Biochemist: The target is a leucyl aminopeptidase from Hyphomicrobiales, possibly a single domain of it, and the binder is a nanobody.

Target sequence: MAESILPQRQTPKLIVVAAFDRDEEGSLQAVYGPAEQQSEERAIRTAKALAGKHAGAIAWSREANPSIGEYGEPKTLFIGGDVPDME

Starting nanobody: EVQLVESGGGLVQPGGSLRLSCAASGFILSVYDMSWVRQAPGKGLEWIGRITLLGGTYYNPSLESLVTISRDNSKNTLYLQMNSLRAEDTATYYCARQPWGGGAGGLSGLAYWGQGTTVTVSS

In silico complex, binder last:
């Protein structure tokens, strides 16, 4: 008999970086990632470096429940340059 | 400008298989979670599953053994593979975009939907 309907451990945090360049039509295209990062500090550092080489970069994190694919609200860690409207 | 166009529906015999496609335009598919949803004639919406931006998949438990969601980011296209189809799988199938950064499971928070593609399972 299951003692819990949901996992009891802390929900993992998903930390992600992506970078973008513009194509010939001027539309942003993903050219890096989205790629998981080991920490928020590393994500920020990586996104800053990518923003220097690409049209834009963004790092963000959120809590994730991998057993049901549920995510918390995103927390923006860094935005530099041109990134898509992520509303 | 955001557009989702489903295709690949049609008539299939019971026990058959079918792969549906969802072509996305106006946004970068790879940075969003995406869902498939269906609606049988005269019924409500039923969430089929989701693929996350990192490639993880989550399914409605009642359908998990019958469906597989995948995507091809280079084609900006989402797929639904369906197997062992039965008459009750007759429905219009839609793809839908989750909010940026994800959201709750199921139908909640789905903002952009395609027009759907119809699958009819009949002998």
């Amino acid at each position: 008999m299951a003692e819990s309907i949901l996992p009891q451990r802390q929900t993992p945090k998903l930390i992600v970086v992506a970078a973008f360049d513009r194509d010939e039509e001027g539309s942003l295209q993903a050219v890096y990632g989205p790629a998981e990062q080991q920490s928020e500090e590393r994500a920020i550092r990586t996104a800053k470096a990518l923003a220097g080489k690409h049209a834009g970069a963004i790092a963000w994190s959120r809590e994730a429940n991998p057993s049901i694919g549920e995510y918390g609200e995103p927390k923006t860690l860094f935005i530099g340059g041109d990134v898509p409207d992520m509303e | 400008e955001v557009q989702l166009v489903e295709s690949g529906g049609g008539l299939v015999q019971p026990g058959g298989s079918l792969r549906l496609s969802c072509a996305a335009s106006g946004f970068i598919l790879s940075v969003y979670d995406m869902s498939w949803v269906r609606q049988a004639p005269g019924k409500g919406l039923e969430w089929i599953g989701r693929i996350t931006l990192l490639g993880g998949t989550y399914y409605n438990p009642s359908l998990e053994s019958l469906v597989t969601i995948s995507r091809d980011n280079s084609k900006n296209t989402l797929y639904l593979q369906m197997n062992s189809l039965r008459a009750e799988d007759t429905a219009t199938y839609y793809c839908a975009r989750q909010p940026w950064g994800g959201g709750a499971g199921g139908l909640s928070g789905l903002a952009y939907w395609g027009q759907g593609t119809t699958v009819t399972v009949s002998s």

How does it sit on the target?

Structural biologist: The structures and binding effects here are all computed, with no measurements behind them. Numbering runs sequentially along each chain, without an antibody scheme.

In the nanobody's CDR1 loop, Ile28 and Val31 lie against target Phe20. In CDR2, Leu53 meets target Val16 and Pro34, Leu54 meets target Leu14 and Glu36, and Tyr58 follows target Pro66 through Gly69. In CDR3, Trp100 rests on a hydrophobic patch around target Trp60, while Gly103 forms a backbone hydrogen bond with target Tyr71.

Biochemist: What happens if nanobody Ile28 is mutated to Leu?

Structural biologist: Ile28 touches target Phe20, Gln29 and Pro84. Predicted affinity falls relative to the baseline, meaning the best design so far. The variant has no reliable pose. Since the two side chains are isomers, shape may matter here.

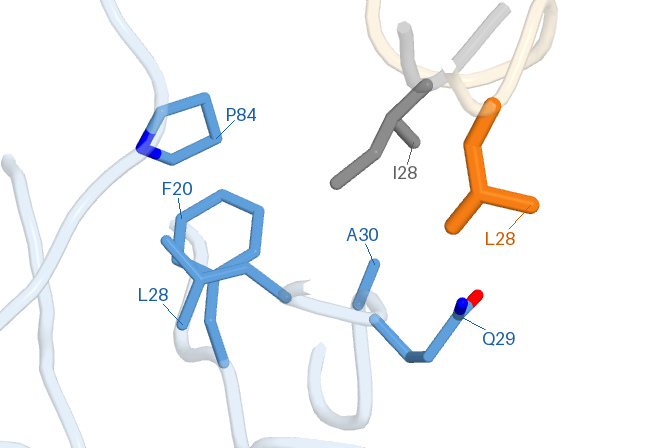
Ile28 to Leu near target Phe20, Gln29 and Pro84, with the old side chain gray, the new one orange and target residues blue. In every panel, a dashed line is a polar contact in that particular model; the text goes by what most predictions agree on, which may be fewer bonds.

Biochemist: And Trp100 to His?

Structural biologist: Trp100 lies against target Ile58, Trp60, Pro74 and Met86. The mutation is predicted to be harmful, and the nanobody's placement becomes uncertain. A smaller, more polar ring probably covers that greasy surface poorly.

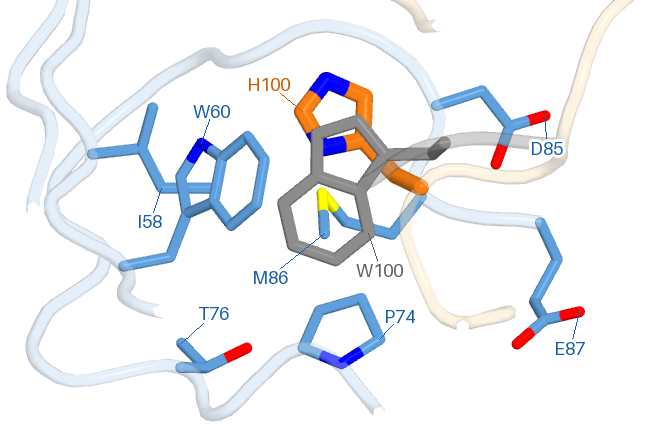
Trp100 to His beside target Ile58, Trp60, Pro74 and Met86.

Biochemist: What about Gln98 to Ala?

Structural biologist: Gln98 has no consistent contact with the target. Replacing it is predicted to be harmless, with no gain, so the baseline stays. Alanine makes no steady contact either, which may explain the tolerance despite small shifts elsewhere.

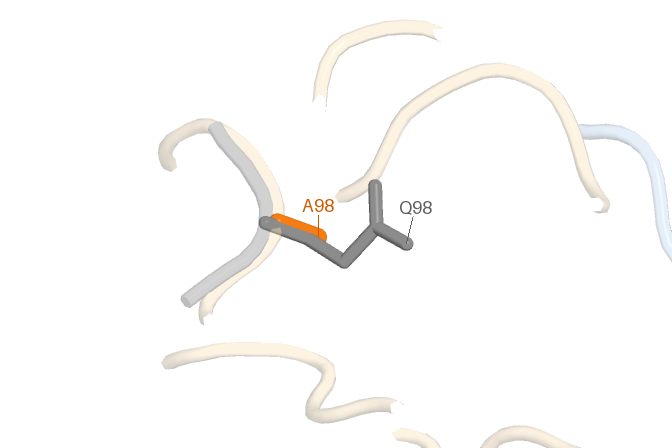
Gln98 to Ala, with no target residue near enough to draw.

Biochemist: How does Ile28 to Gly fare?

Structural biologist: This removes the side chain that meets target Phe20, Gln29 and Pro84. Predicted binding is weaker, with no dependable pose. Taken with leucine, it suggests that both the bulk and the branching of isoleucine count.

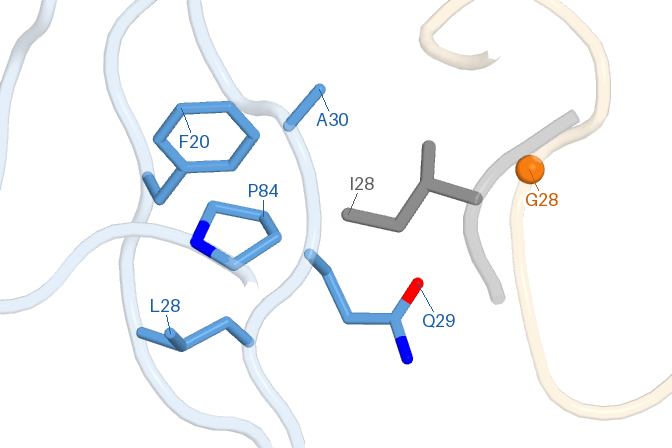
Ile28 to Gly near target Phe20, Gln29 and Pro84.

Biochemist: And Trp100 to Gly?

Structural biologist: That takes the whole ring system off target Trp60 and its neighbors. Predicted affinity falls, and no clear binding arrangement emerges. Lost hydrophobic packing is a likely cause, as with histidine.

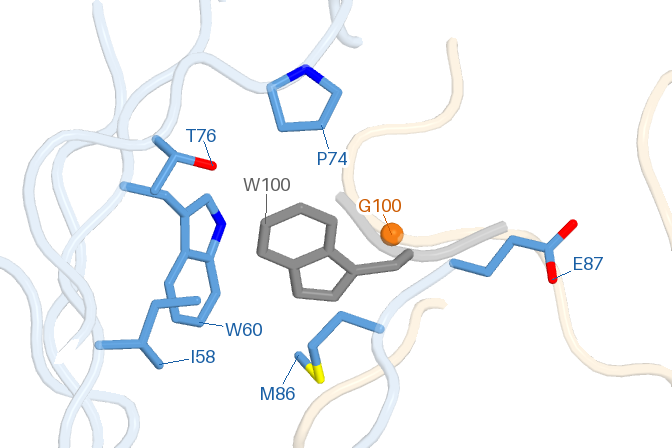
Trp100 to Gly, laid onto the earlier design's pose, near target Trp60, Pro74 and Met86.

Biochemist: What does Asp33 to Trp do?

Structural biologist: Asp33 only grazes target Arg62 and Tyr71. The mutation is predicted to be harmful. The pose is too uncertain to read, but there may be no room for so large a ring.

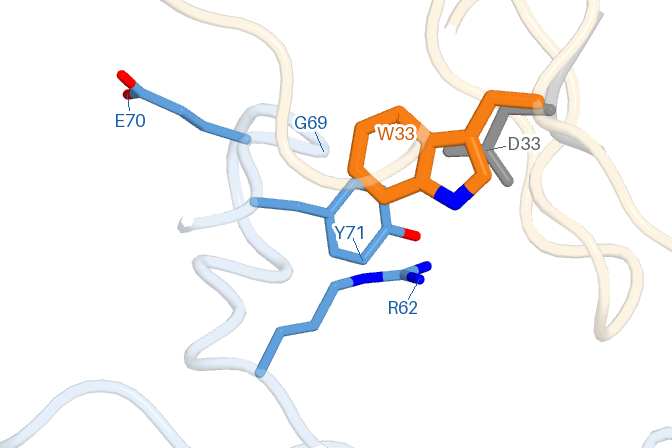
Asp33 to Trp, laid onto the earlier design's pose, near target Arg62 and Tyr71.

Biochemist: How about Arg50 to Lys?

Structural biologist: Arg50 has marginal contact with target Ile68 and Gly69. Predicted affinity is about the same, so the starting design remains the baseline. Lysine rests against target Gly69 and hydrogen-bonds to its backbone, a reminder that a new hydrogen bond need not bring a net gain.

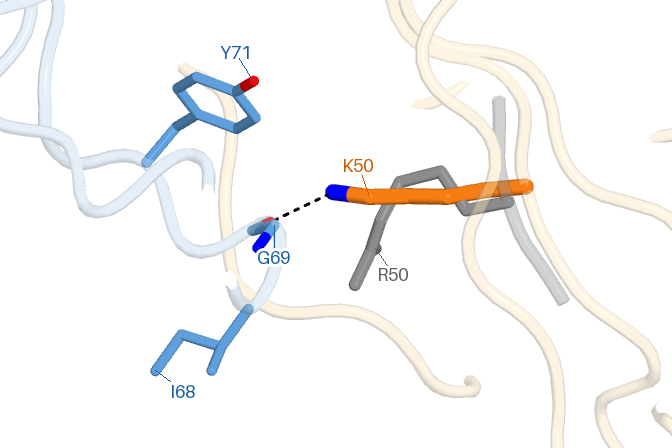
Arg50 to Lys beside target Ile68, Gly69 and Tyr71.

Biochemist: Suppose Arg50 to Lys comes with Gly101 to Arg and Ala104 to Gly?

Structural biologist: All three original residues just brush the target: Arg50 at Ile68 and Gly69, Gly101 around Tyr71 and Pro74, and Ala104 at Glu70. Predicted binding is much stronger, and this variant becomes the baseline.

Arg101 lies along target Pro74 and forms a salt bridge with target Glu87. Lys50 again bonds to the target Gly69 backbone, while Gly104 has no steady partner. Nanobody Tyr32 also gains contact with target Met86, and Gly102 a backbone hydrogen bond with target Glu73. Arginine's reach and positive charge plausibly suit this acidic region, though this variant alone cannot apportion the credit.

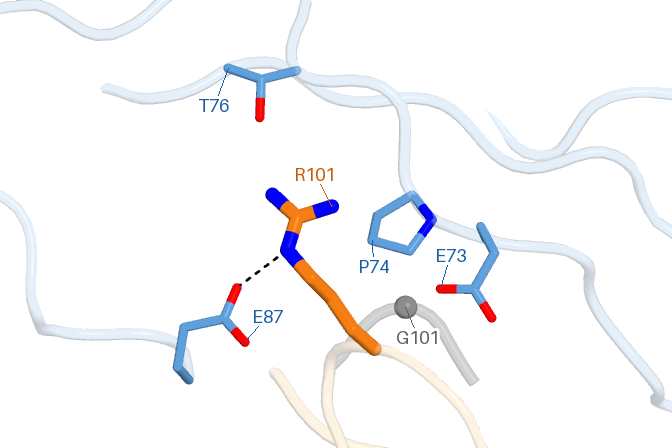
Gly101 to Arg, with the old binder laid onto the new pose, near target Glu73, Pro74 and Glu87.

Biochemist: What about Val31 to Ser, Lys50 to Arg and Gly102 to Ser together?

Structural biologist: Val31 touches target Phe20, Pro34 and Met86, while Lys50 and Gly102 hydrogen-bond to target Gly69 and Glu73, respectively. Predicted affinity falls sharply, leaving no trustworthy pose. A polar serine may be ill suited to the patch around target Phe20, but any of the three could contribute.

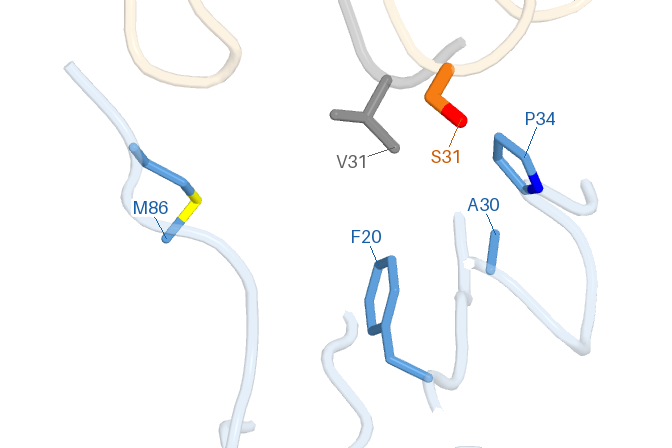
Val31 to Ser near target Phe20, Pro34 and Met86.

Biochemist: And Pro99 to Arg?

Structural biologist: Pro99 makes only glancing contact with target Arg62. The mutation is predicted to be helpful and joins the baseline. Arginine touches that residue just as lightly, so the contacts do not explain the gain.

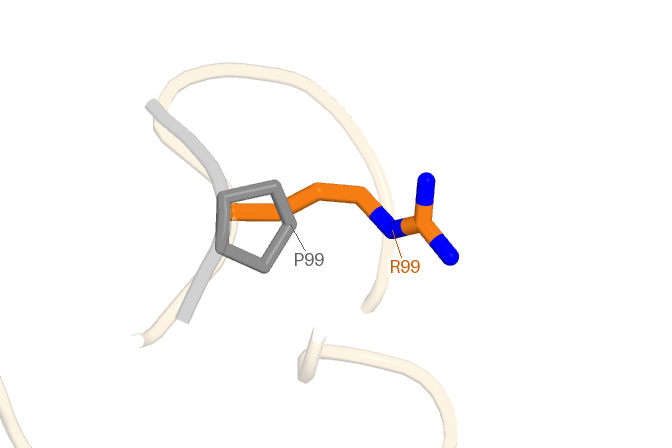
Pro99 to Arg, with no target residue close enough to show.

Biochemist: What happens with Ser30 to Leu, Leu54 to Pro and Trp100 to Phe?

Structural biologist: Ser30 skims target Ala30 and Pro34, and Leu54 sits against target Leu14 and Glu36. Trp100 now covers target Trp60, Pro74, Met86 and Glu87, with a backbone hydrogen bond to target Arg62. Predicted binding is far weaker, and the placement is unreliable. Proline might distort CDR2 and phenylalanine might underfill the tryptophan's site, but the effects cannot be separated.

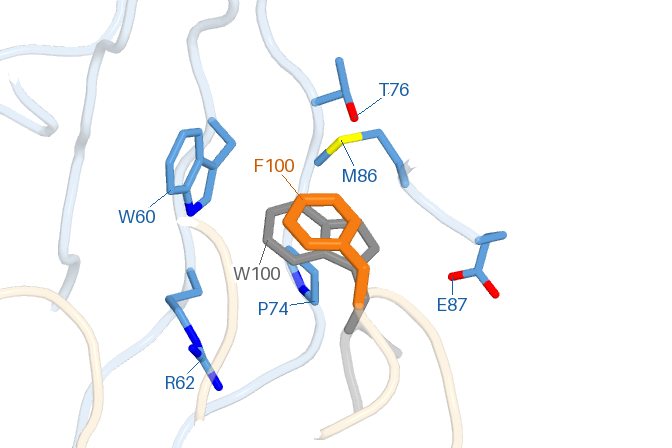
Trp100 to Phe beside target Trp60, Arg62, Pro74 and Met86.

Biochemist: What does Arg101 to Gly do on its own?

Structural biologist: Arg101 contacts target Pro74 and pairs with target Glu87. Reverting it is predicted to be very harmful. Glycine only grazes target Tyr71 and Pro74, the salt bridge is gone, and nanobody Tyr32 loses its hold on target Met86. This isolates Arg101 as important, probably through both charge and packing.

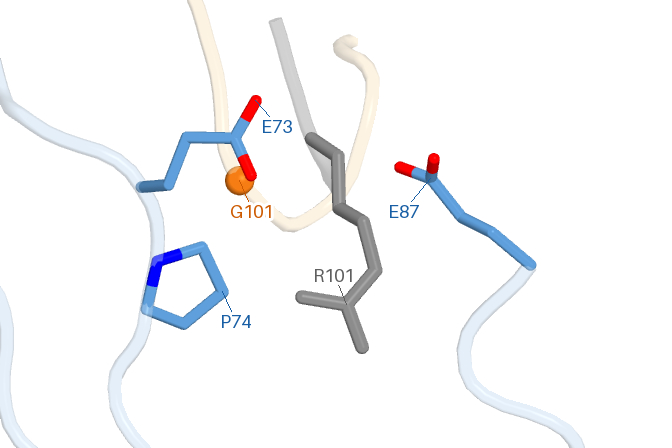
Arg101 to Gly near target Glu73, Pro74 and Glu87.

Biochemist: How does Val31 to Leu compare?

Structural biologist: Val31 sits among target Phe20, Pro34 and Met86. Predicted affinity rises, and Leu31 is carried into the baseline. It keeps the same partners, so the longer hydrophobic side chain presumably fills the space between them better.

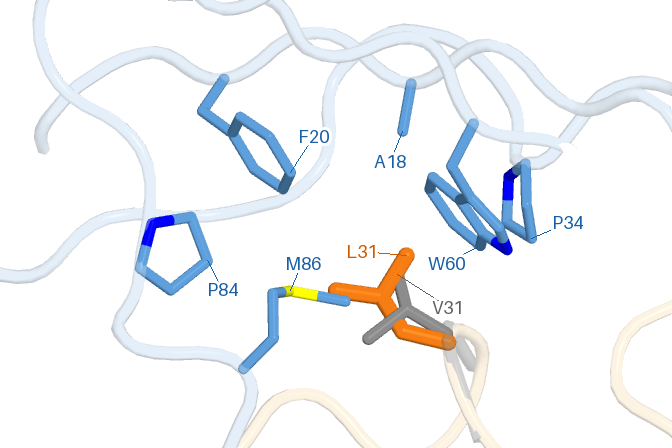
Val31 to Leu among target Phe20, Pro34 and Met86.

Biochemist: And Tyr32 to Val with Leu54 to Tyr and Arg101 to Ile?

Structural biologist: Tyr32 leans on target Met86 and hydrogen-bonds to its backbone. Leu54 meets target Leu14 and Glu36, and Arg101 bridges to target Glu87. The combination is predicted to be very harmful, and no credible pose remains. Isoleucine cannot form that salt bridge, nor valine a side-chain hydrogen bond, though no single mutation can be blamed.

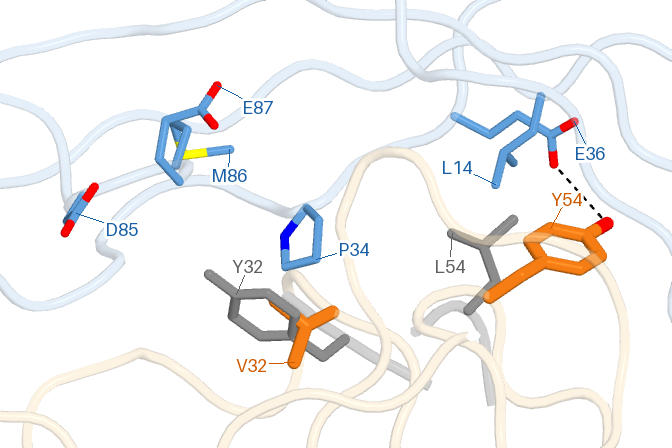
Leu54 to Tyr and Tyr32 to Val, with target Leu14, Glu36, Met86 and Glu87.

Biochemist: What about Arg97 to Ile?

Structural biologist: Arg97 hydrogen-bonds to the backbone of target Glu87, the last residue of the chain shown. Predicted affinity falls steeply, and the pose is unresolved. Isoleucine's side chain cannot donate a hydrogen bond, and it might also disturb the base of CDR3.

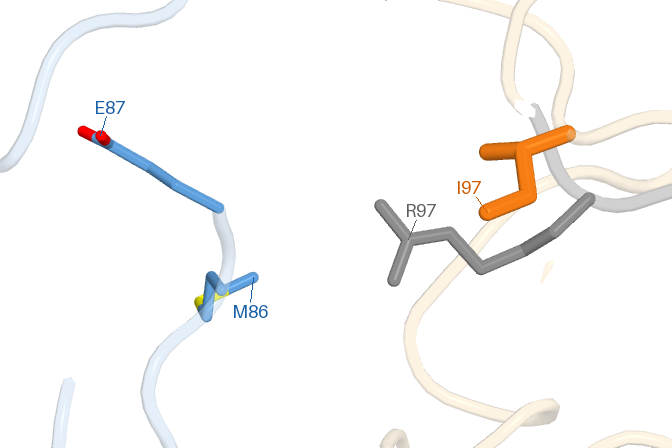
Arg97 to Ile near target Met86 and Glu87.

Biochemist: How do Ile28 to Thr, Leu31 to Met and Trp100 to Phe fare together?

Structural biologist: Ile28 and Leu31 share target Phe20, and Trp100 spans the patch around target Trp60 and Pro74. Predicted binding is much weaker. The nanobody shifts: Thr28 merely brushes target Gln29, Met31 trades target Met86 for Ala30, and Phe100 contacts only target Ile58 and Met86. Nanobody Asp33 gains a salt bridge with target Arg62, but the new contacts apparently cannot offset the lost packing. Each mutation's share is unknown.

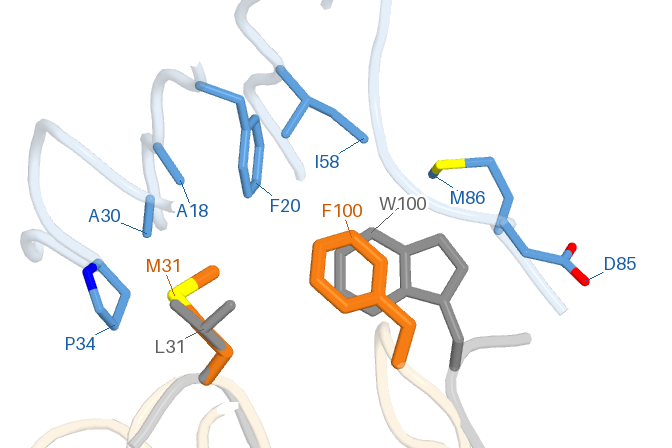
Trp100 to Phe and Leu31 to Met, with the old binder laid onto the new pose, near target Phe20, Pro34, Ile58 and Met86.

Biochemist: And Gly105 to Lys?

Structural biologist: Gly105 lightly touches target Glu70. Predicted affinity is essentially unchanged, so the baseline keeps glycine. Lysine lies against that glutamate without forming a salt bridge. Nanobody Lys50 moves its hydrogen bond from target Gly69 to Pro66, while nanobody Tyr58 loses its bond to that proline. The gains and losses may cancel.

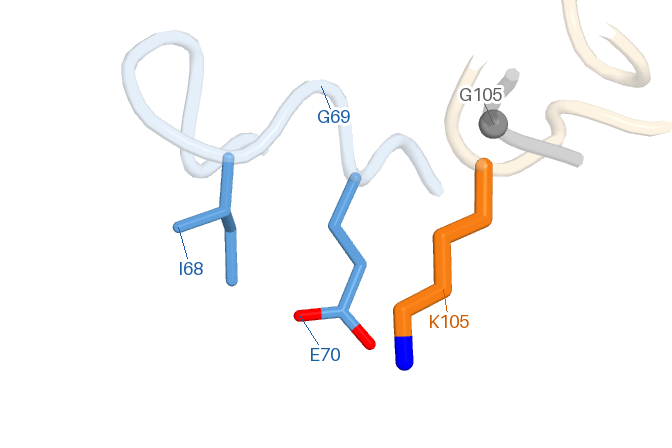
Gly105 to Lys beside target Ile68, Gly69 and Glu70.

Biochemist: What does Arg101 to Gly do with Leu31 in place?

Structural biologist: Arg101 still engages target Pro74 and Glu87. Without it, predicted binding is again far weaker. Glycine makes only faint contacts, nanobody Trp100 loses packing against target Arg62 and Glu87, and Gly102 loses its bond to target Glu73. Arginine thus seems to support neighboring contacts as well as making its own.

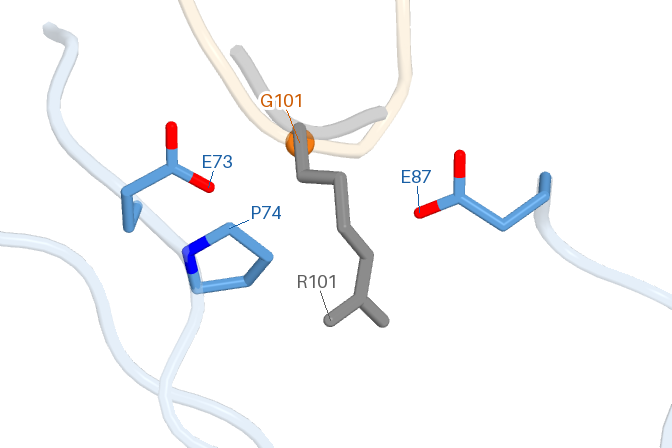
Arg101 to Gly beside target Glu73, Pro74 and Glu87.

Biochemist: Which design comes out best overall?

Structural biologist: The one carrying Val31 to Leu, Arg50 to Lys, Pro99 to Arg, Gly101 to Arg and Ala104 to Gly. Its predicted binding is much stronger than the starting design's, and its interface is modelled with confidence.

Its sequence is: EVQLVESGGGLVQPGGSLRLSCAASGFILSLYDMSWVRQAPGKGLEWIGKITLLGGTYYNPSLESLVTISRDNSKNTLYLQMNSLRAEDTATYYCARQRWRGGGGGLSGLAYWGQGTTVTVSS

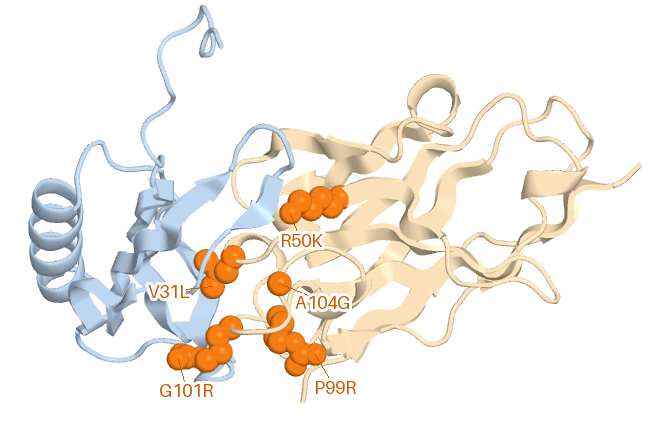
The whole final complex, with the target pale blue, the nanobody pale orange and side chains that differ from the start as orange spheres.

Biochemist: So what does this target want from a binder?

Structural biologist: The predictions favor well-fitted hydrophobic side chains on the surface formed by target Phe20, Pro34, Trp60, Pro74 and Met86. On the nanobody, that means isoleucine over leucine or glycine at 28, leucine over valine at 31, and tryptophan at 100.

They also favor arginines directed at target Glu87, with Arg101 making the salt bridge and Arg97 bonding to the backbone. Nanobody Tyr32 and Tyr112 add hydrogen bonds to the backbone at that end of the target. In CDR2, Leu53 and Leu54 supply packing, while Lys50 and Tyr58 bond to the backbone of target Gly69 and Pro66, although Lys50 alone brings no predicted gain. Arginine is preferred to proline at nanobody position 99, for reasons the contacts leave open.

The predictions argue against shrinking nanobody Trp100, giving up Arg97 or Arg101, or putting a bulky tryptophan at 33. Alanine at 98 and lysine at 105 are tolerated but offer no expected advantage.